The binder covers a mostly helical surface of an acyl carrier protein from Lactobacillales. At the centre of this surface lies a patch of nonpolar side chains, and around it runs a border rich in aspartate and glutamate.

Target sequence: MTRSEIFTKIADIIADRFEVDRDQINEQLNFKQDLDADSIDFVEFVLELEDTFNAEISDEDAEKLNTIGEVVDYIVAHQEQK

The starting design is a minibinder of 74 residues in three helices: PPPTPEERRSRIFAFLLPVVTRLYRKLGLSRREMLPKVTPAKEIAKARAPHASEETRARVFLSALIALLRRRAQ

Predicted complex (target, then binder):
């Protein structure tokens, strides 16, 4: 998948789960601070990312990811592992 | 100074994620198998404890998740 396709999928997930307008979703969006969401929503989001991209996001790395751009870069880096 | 709401939310997330991860790994489930249990557990927690602290809601969520996993893990 291209970086652009990964961003699009992540943005769609966020729009659905957090009821945010697609137009307001950009790579600088901080999903932990800019969304009206609680800790359970973050857990669900991380699991959906792992399932969608067949990726493993360590608990430590998940704590460090704050913006959508960081998540996209993480997925790009880990989807190319073979 | 006391933690901001965002800092508290991040701390609770940092607690929840390892617990959830350990649950599905202990049961031998994939993330794809786990996600359908997490979503209804979240809805149960929000319905039962809509006005509770995030800490209380997190505990209700884990309790609901464990109950759902018990029904599946027979």
């Amino acid at each position: 998948m291209t970086r652009s396709e990964i961003f699009t999928k992540i943005a769609d997930i966020i729009a659905d789960r957090f009821e945010v307008d697609r137009d307001q979703i950009n790579e600088q969006l901080n999903f932990k601070q800019d969304l009206d969401a609680d800790s359970i929503d973050f857990v669900e989001f991380v699991l959906e990312l792992e399932d969608t991209f067949n990726a493993e996001i360590s608990d430590e790395d998940a704590e460090k990811l704050n913006t959508i751009g960081e998540v996209v870069d993480y997925i790009v880096a880990h989807q190319e592992q073979k | 100074p006391p933690p901001t709401p965002e800092e508290r939310r991040s701390r609770i997330f940092a607690f929840l994620l390892p617990v959830v991860t350990r649950l599905y790994r202990k049961l031998g489930l994939s993330r794809r198998e786990m996600l359908p249990k997490v979503t209804p557990a979240k809805e149960i927690a929000k319905a039962r404890a809509p006005h509770a602290s995030e800490e209380t809601r997190a505990r209700v969520f884990l309790s609901a998740l464990i109950a759902l996993l018990r029904r599946r893990a027979q």

The target's nonpolar patch comprises I40, F42, V43, V46 and L47, and its acidic border includes D38, D41, E44, E50, E56, D59 and E63. All structures and binding changes described here are computed predictions, not laboratory observations. Each candidate is made by editing the reference, the best design so far, and is compared with it. The starting design is the first reference.

## Candidate 1: V19I/Y24R/A52E

In helix 1, binder Y24 grazes target L47 and E50. Neither V19, in the same helix, nor A52, in a loop, has a steady target contact. If V19I/Y24R/A52E is tested, it is predicted to come out far behind the reference. No reliable bound arrangement emerges, so contacts cannot show which edit is responsible.

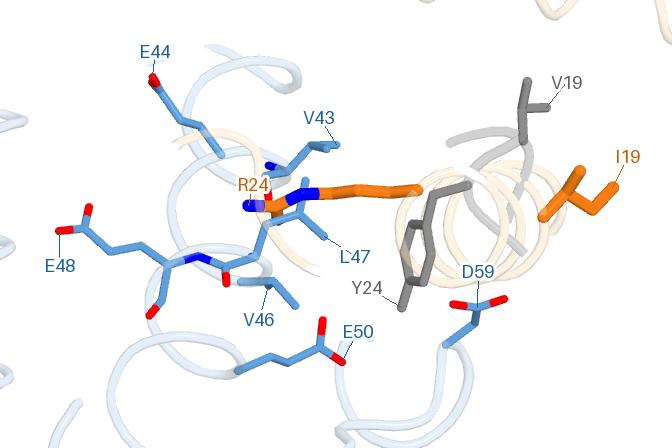
Y24R and V19I are laid onto the reference pose near target V43, L47 and E50, with old side chains gray, new ones orange and target residues blue. These views use one predicted model apiece and draw its polar contacts as dashes; the text follows the consensus of the predictions, so the two can differ.

## Candidate 2: E6H/R32K/A58W

One edit falls in each helix. Binder E6 rests against target Q33, R32 meets target D51, and A58 just reaches target I40. The predicted consequence is greatly weakened binding, and the binder's placement becomes uncertain. Tryptophan may be too large for the alanine's space, although its effect is not separated from the others.

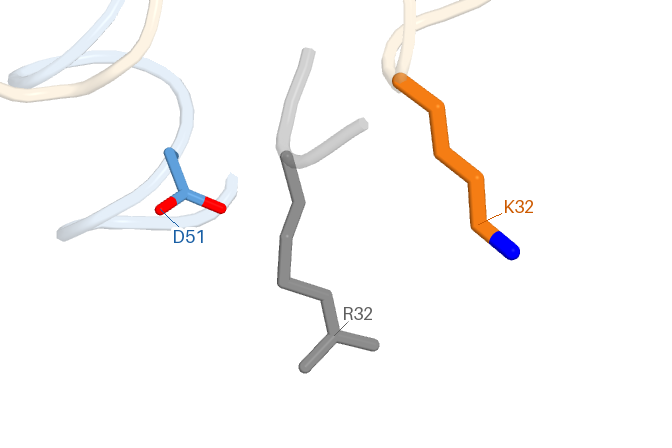
R32K is laid onto the reference pose beside target D51.

## Candidate 3: F13W/L35H/E54N

Binder F13, in helix 1, nestles among target S39, F42, V43, V46, A62 and E63. L35 in helix 2 touches target E48, and E54 in helix 3 touches target D38. The computed binding call is a large loss, with no dependable model of the complex. A site that fits phenylalanine may not admit the larger indole ring, but either accompanying edit could also contribute.

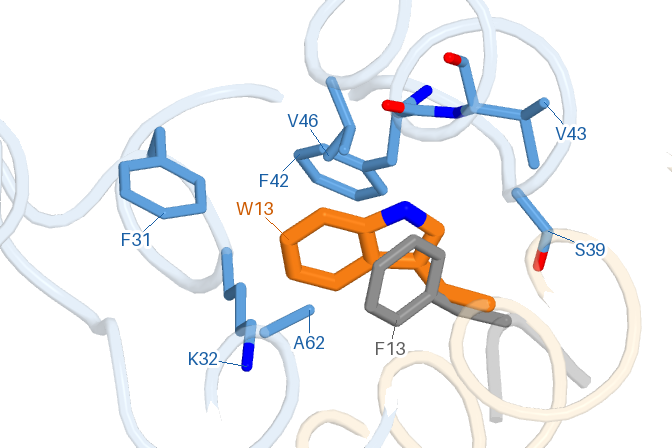
F13W is shown among target S39, F42, V43, V46 and A62.

## Candidate 4: R9D/R25K/T39G

In helix 1, binder R9 lies against target D38, S39 and F42, and R25 forms a salt bridge with target E56. Binder T39, in helix 2, hydrogen-bonds to target E44. In a test, R9D/R25K/T39G is expected to fall behind the reference. Its bound position is unresolved. Repulsion between the new aspartate and target D38 is one plausible cause, and removal of the threonine hydroxyl is another.

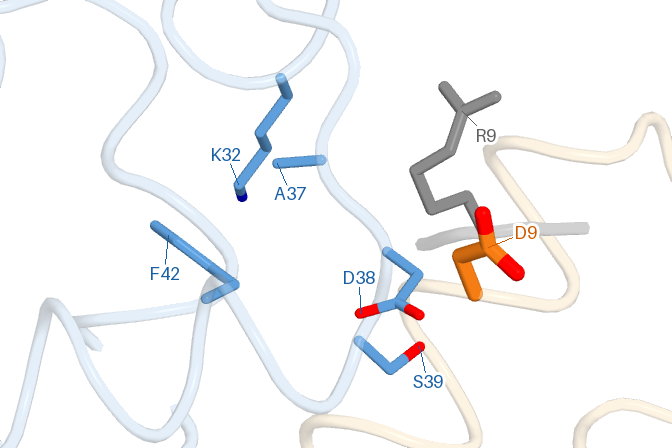
R9D is shown near target D38, S39 and F42.

## Candidate 5: R31H

Binder R31, in helix 2, forms a salt bridge with target E50 and a hydrogen bond to the backbone of target A55. The modelled consequence of R31H is preserved binding, and the reference stays. Histidine hydrogen-bonds to target E50 and touches D51. Elsewhere, binder L35 gains contact with target L47, while binder R25 loses its salt bridge. These exchanges may roughly cancel.

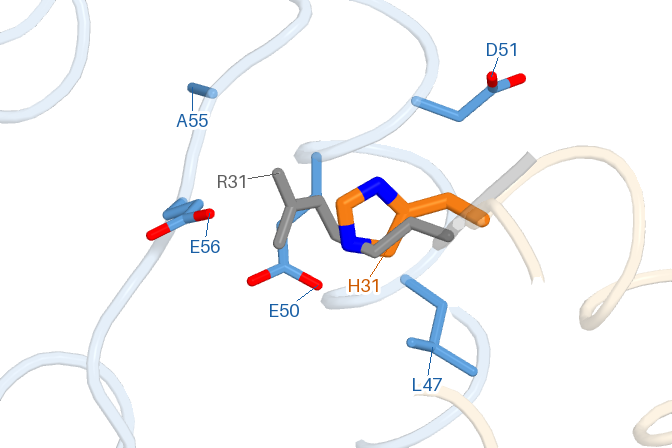
R31H is shown with target E50, D51 and A55.

## Candidate 6: T21K

Binder T21, in helix 1, hydrogen-bonds to target D59. The predicted binding call for T21K is a gain, and this candidate becomes the reference. Lysine lies along target L47, forms salt bridges with E50 and D59, and hydrogen-bonds to the backbone of I57, although binder V38 loses contact with target L47. Length and charge probably act together: the hydrocarbon stem crosses the edge of the nonpolar patch and delivers a positive tip between acidic groups.

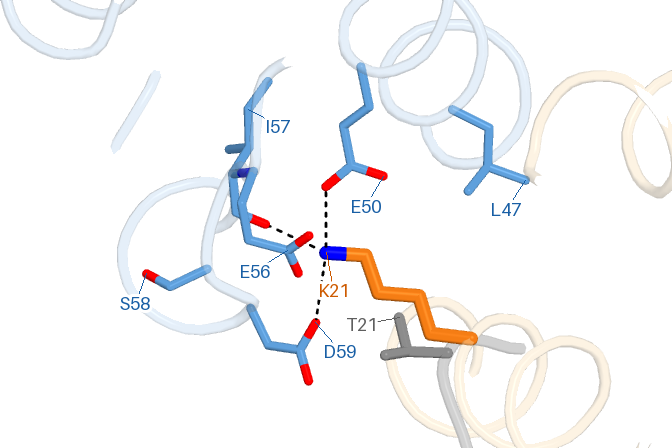
T21K is shown among target L47, E50, I57 and D59.

## Candidate 7: K46R

Binder K46, in helix 2, forms a salt bridge with target D41. If K46R is tested, it is expected to come out level with the reference, so the edit is not kept. Arginine pairs with both D38 and D41 of the target. An added salt bridge need not help, perhaps because these charges already interact well with water.

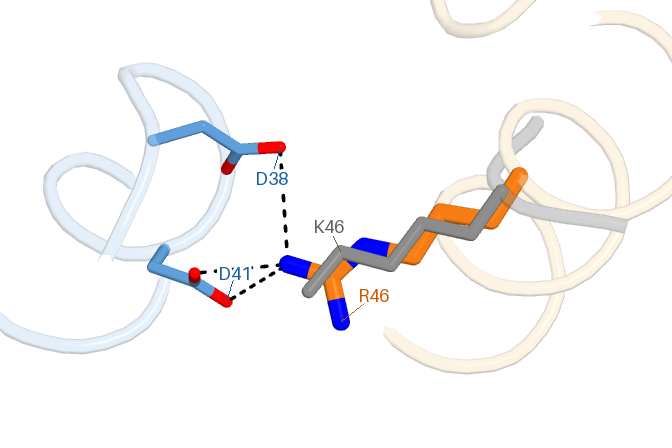
K46R is shown beside target D38 and D41.

## Candidate 8: I12V/E43R/K46H

Binder I12, in helix 1, touches target S39. In helix 2, E43 has no steady partner and K46 pairs with target D41. The predicted consequence is strengthened binding, and all three edits pass into the reference.

Valine keeps the contact with target S39, arginine finds no partner, and histidine trades the salt bridge for packing and a hydrogen bond with target D38. Binder E54 gains hydrogen bonds to target S39 as binder R9 and L16 lose touch with it, and binder R57 reaches target I40. The benefit may come from this local rearrangement, or from E43R making the binder more positive toward an acidic target.

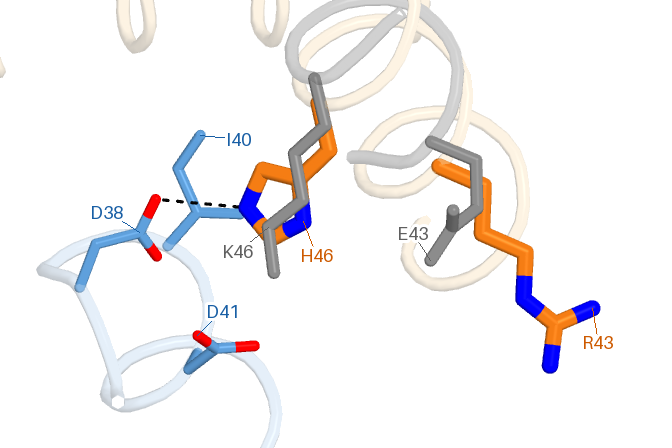
K46H and E43R are shown with target D38, I40 and D41.

## Candidate 9: R59A

Binder R59, in helix 3, makes no lasting contact with the target. The computed binding call for R59A is no change, and the reference stands. Alanine makes no contact either, though binder F13 picks up target E63. This particular positive charge appears dispensable.

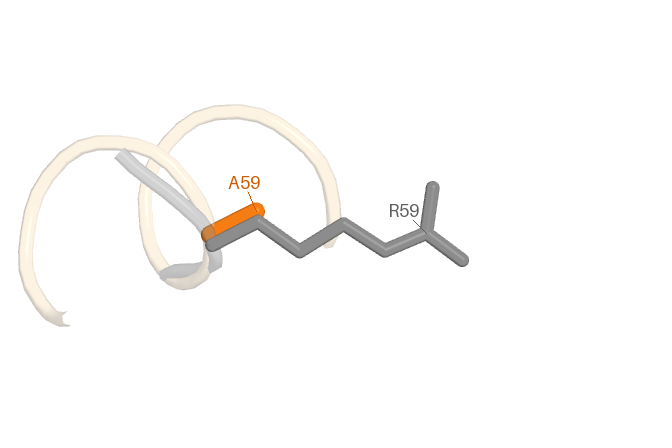
R59A is shown with no target residue close enough to draw.

## Candidate 10: A14R/L16F/F61Y

In helix 1, binder A14 touches target E63, and L16 sits against target I40 and V43. Binder F61, in helix 3, also covers target I40. If tested, this candidate is predicted to trail the reference by a wide margin.

Arginine gains a salt bridge with target E63, and tyrosine still meets target I40. The new F16, however, loses target I40 and only brushes V43. Poorer nonpolar packing, or the cost of burying the tyrosine hydroxyl, may outweigh the new charge pair.

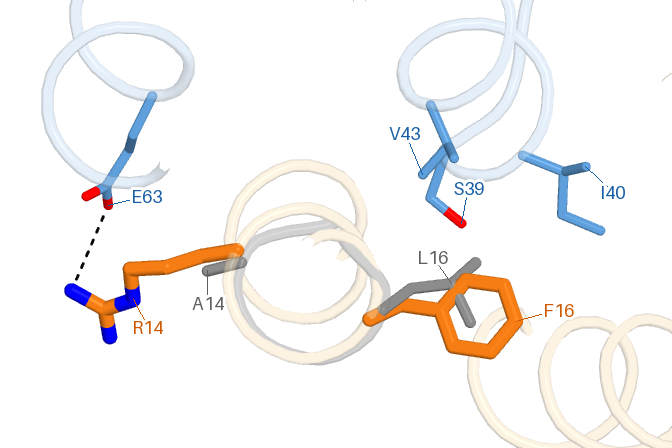
L16F and A14R are shown with target S39, I40, V43 and E63.

## Candidate 11: K21R/A58G/I66P

Binder K21 links target E50, D59 and the I57 backbone while resting on L47. In helix 3, A58 grazes target I40 and I66 has no steady contact. The modelled consequence is much weaker binding, and no trustworthy pose is found. Glycine and proline both tend to destabilize helices, so damage to helix 3 is plausible. The effect of K21R alone remains unknown.

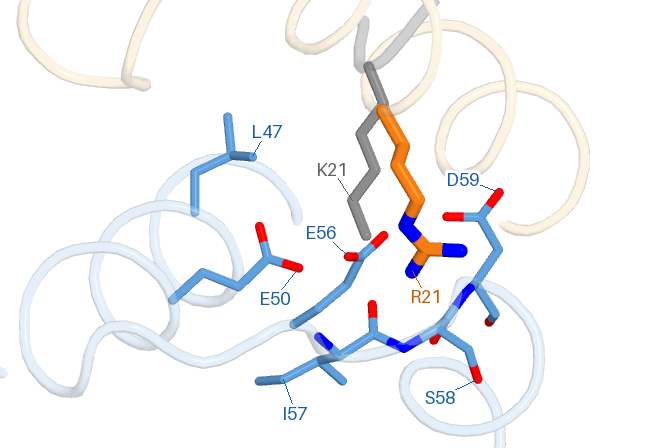
K21R is laid onto the reference pose near target L47, E50, I57 and D59.

## Candidate 12: F61I

The ring of binder F61 lies against target I40. The predicted binding call for F61I is a large loss, and the complex no longer has a well-defined arrangement. Since this edit stands alone, nonpolar character is evidently not enough here. The shorter, branched isoleucine probably cannot fill the ring's space, whether against the target or between the binder's helices.

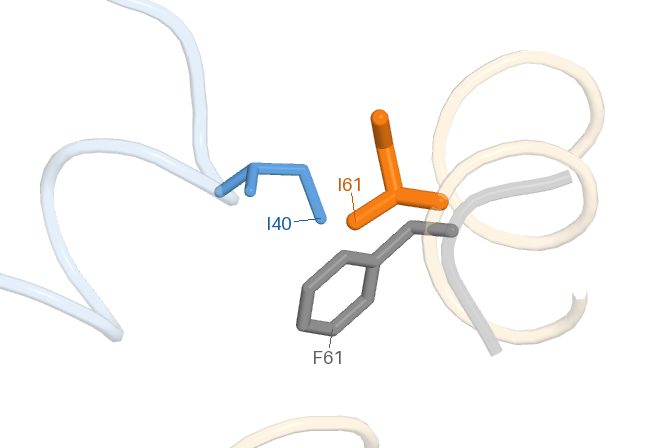
F61I is shown beside target I40.

## Candidate 13: R57N

Binder R57, in helix 3, forms a salt bridge with target D38 and leans on I40. If R57N is tested, it is expected to finish behind the reference. Asparagine scarcely reaches either partner, and binder H46 stops packing against target D38. The position seems to benefit from arginine's reach and charge, both of which asparagine lacks.

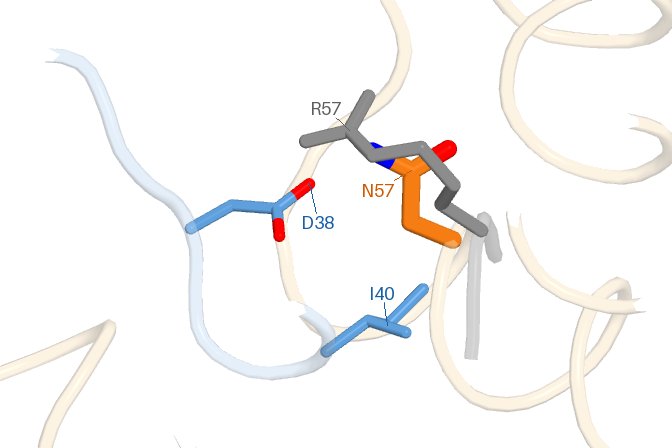
R57N is shown with target D38 and I40.

## Candidate 14: P1G

Binder P1 begins the N-terminal loop and has no steady target contact. The computed consequence of P1G is strengthened binding, and the edit joins the reference. Glycine has no target partner either, and the contacts do not explain the gain.

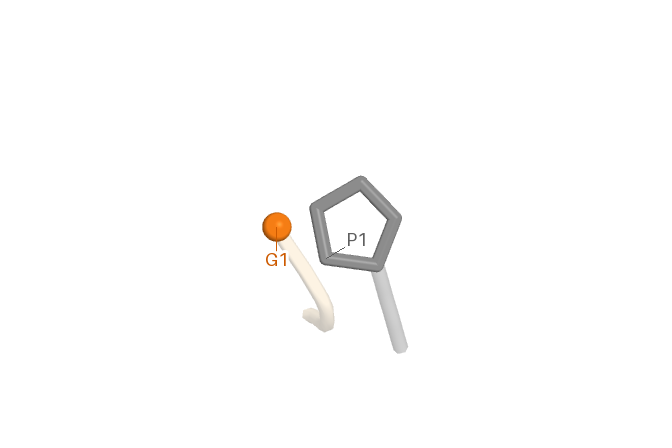
P1G is shown with no target residue within drawing range.

## Candidate 15: P18Y/Y24W/R31Q

In helix 1, binder P18 rests on target D59, and Y24 lightly touches target L47 and E50. In the current reference, binder R31 lies against target E50 and pairs with E56. The modelled binding call is a large loss, with no reliable placement of the binder. Larger rings may crowd the interface, and glutamine removes a charge, though the tolerance of R31H argues against charge loss as the sole cause.

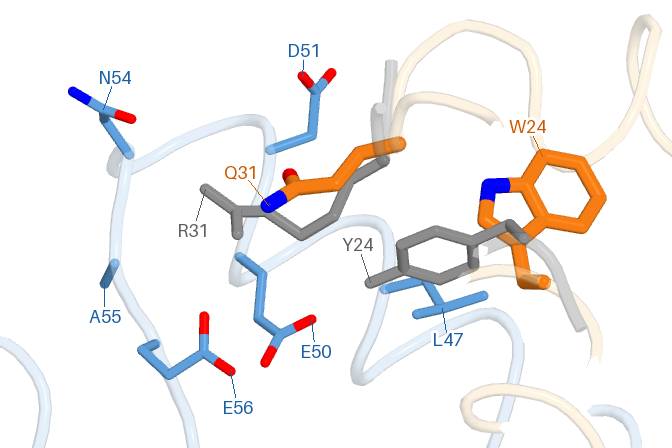
R31Q and Y24W are laid onto the reference pose near target L47, E50 and E56.

## Candidate 16: R72H

Binder R72, near the end of helix 3, has no regular partner on the target. In a test, R72H is predicted to draw level with the reference, and it is not carried forward. Histidine likewise makes no steady contact, which probably accounts for the tolerance. Binder R9 regains target S39 without evident benefit.

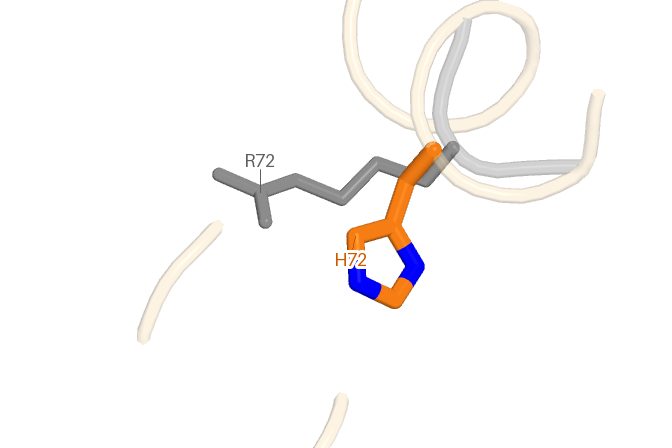
R72H is shown with no target residue near enough to include.

## Candidate 17: P36D/P40A/I66A

Binder P36 and P40 lie in helix 2 and I66 in helix 3, all without steady target contacts. The predicted binding call is a gain, and this candidate becomes the reference.

The new residues also lack target partners, but binder F13 gains contact with target E63, and binder R31 meets target D51 and hydrogen-bonds to N54. Proline cannot donate a helical backbone hydrogen bond, so replacing it may let helix 2 settle more favorably. No variant isolates that effect from I66A.

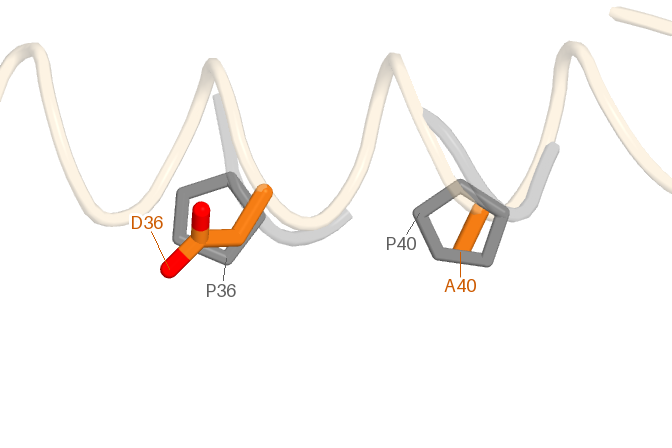
P36D and P40A are shown with no target residue close enough to draw.

## Candidate 18: R9V/K21H/V38K

Binder R9 touches target D38 and F42, and K21 joins target E50, D59 and the I57 backbone. Binder V38, in helix 2, sits against target E44 and L47. The expected consequence is greatly weakened binding, and the bound arrangement is uncertain. Histidine probably lacks the reach and charge to replace lysine, but shortening R9 or placing a charge beside target L47 could also be costly.

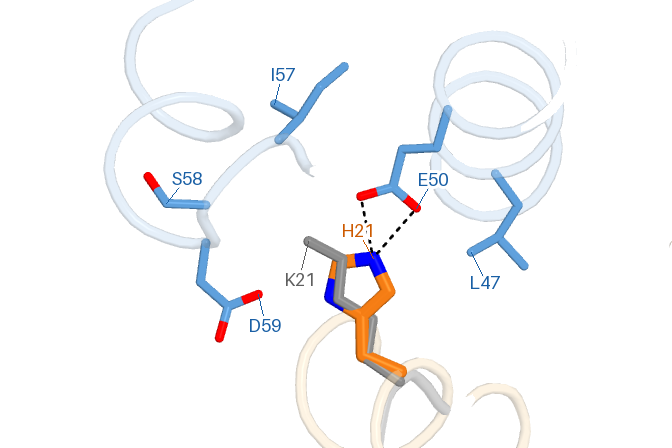
K21H is shown among target L47, E50, I57 and D59.

## Candidate 19: K26A

Binder K26, in helix 1, has no persistent target contact. The computed binding call for K26A is no change, and the reference is retained. Alanine adds no contact, and binder E6 loses a hydrogen bond to target Q33, which suggests that neither this bond nor the lysine contributes much.

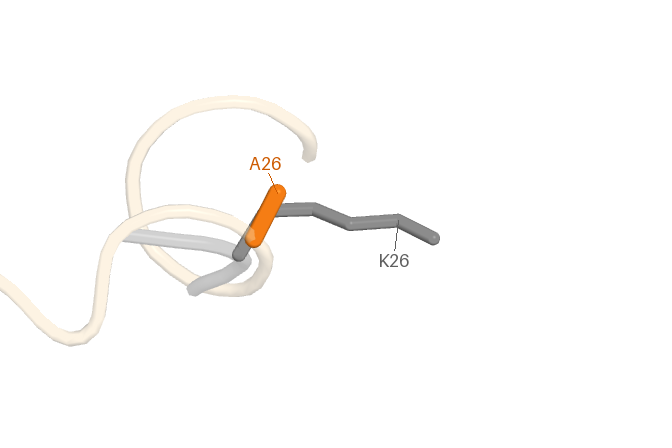
K26A is shown with no target residue within drawing range.

## What the target wants from a binder

The best design overall is candidate 17, which carries P1G/I12V/T21K/P36D/P40A/E43R/K46H/I66A. It is predicted to bind far better than the starting design, and its interface is modelled with confidence.

Final sequence: GPPTPEERRSRVFAFLLPVVKRLYRKLGLSRREMLDKVTAAKRIAHARAPHASEETRARVFLSALAALLRRRAQ

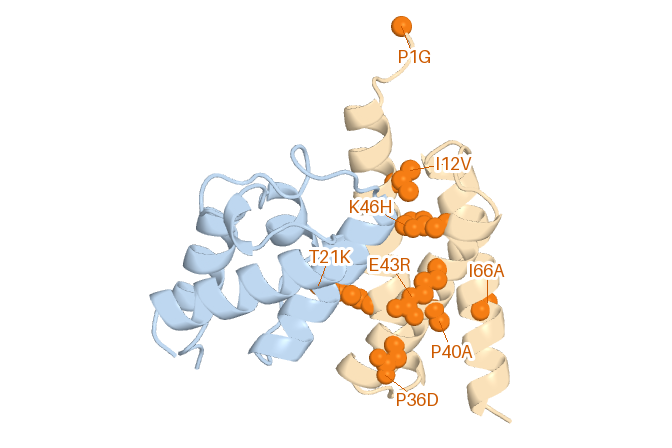
The final complex is shown with the target pale blue, the binder pale orange, and side chains that differ from the start as orange spheres.

The predictions favor closely fitted nonpolar side chains over the target's central patch. Binder F13, L16, L17 and V20 together cover target I40, F42, V43 and V46, binder L35 and V38 meet target L47, and binder F61 lies on target I40. The case for phenylalanine over isoleucine at position 61 is direct, whereas the evidence against larger rings at 13 and 16 comes only from combined edits.

At the acidic border, the predictions favor long, positive side chains at particular sites: lysine at 21, between target E50 and D59, and arginine at 57, beside target D38. Binder R25 and K42 supply further salt bridges, while positions 31 and 46 accept a hydrogen-bonding histidine. An extra salt bridge does not guarantee a predicted gain, and the charges at 26, 59 and 72 each appear dispensable.

Away from the contacts, the predictions favor glycine at position 1, for no evident reason, and the set of edits that removes the prolines from helix 2. They argue against shortening R57 or F61 and, less certainly, against adding bulk over the nonpolar patch, placing an acid at position 9, or introducing glycine and proline into helix 3.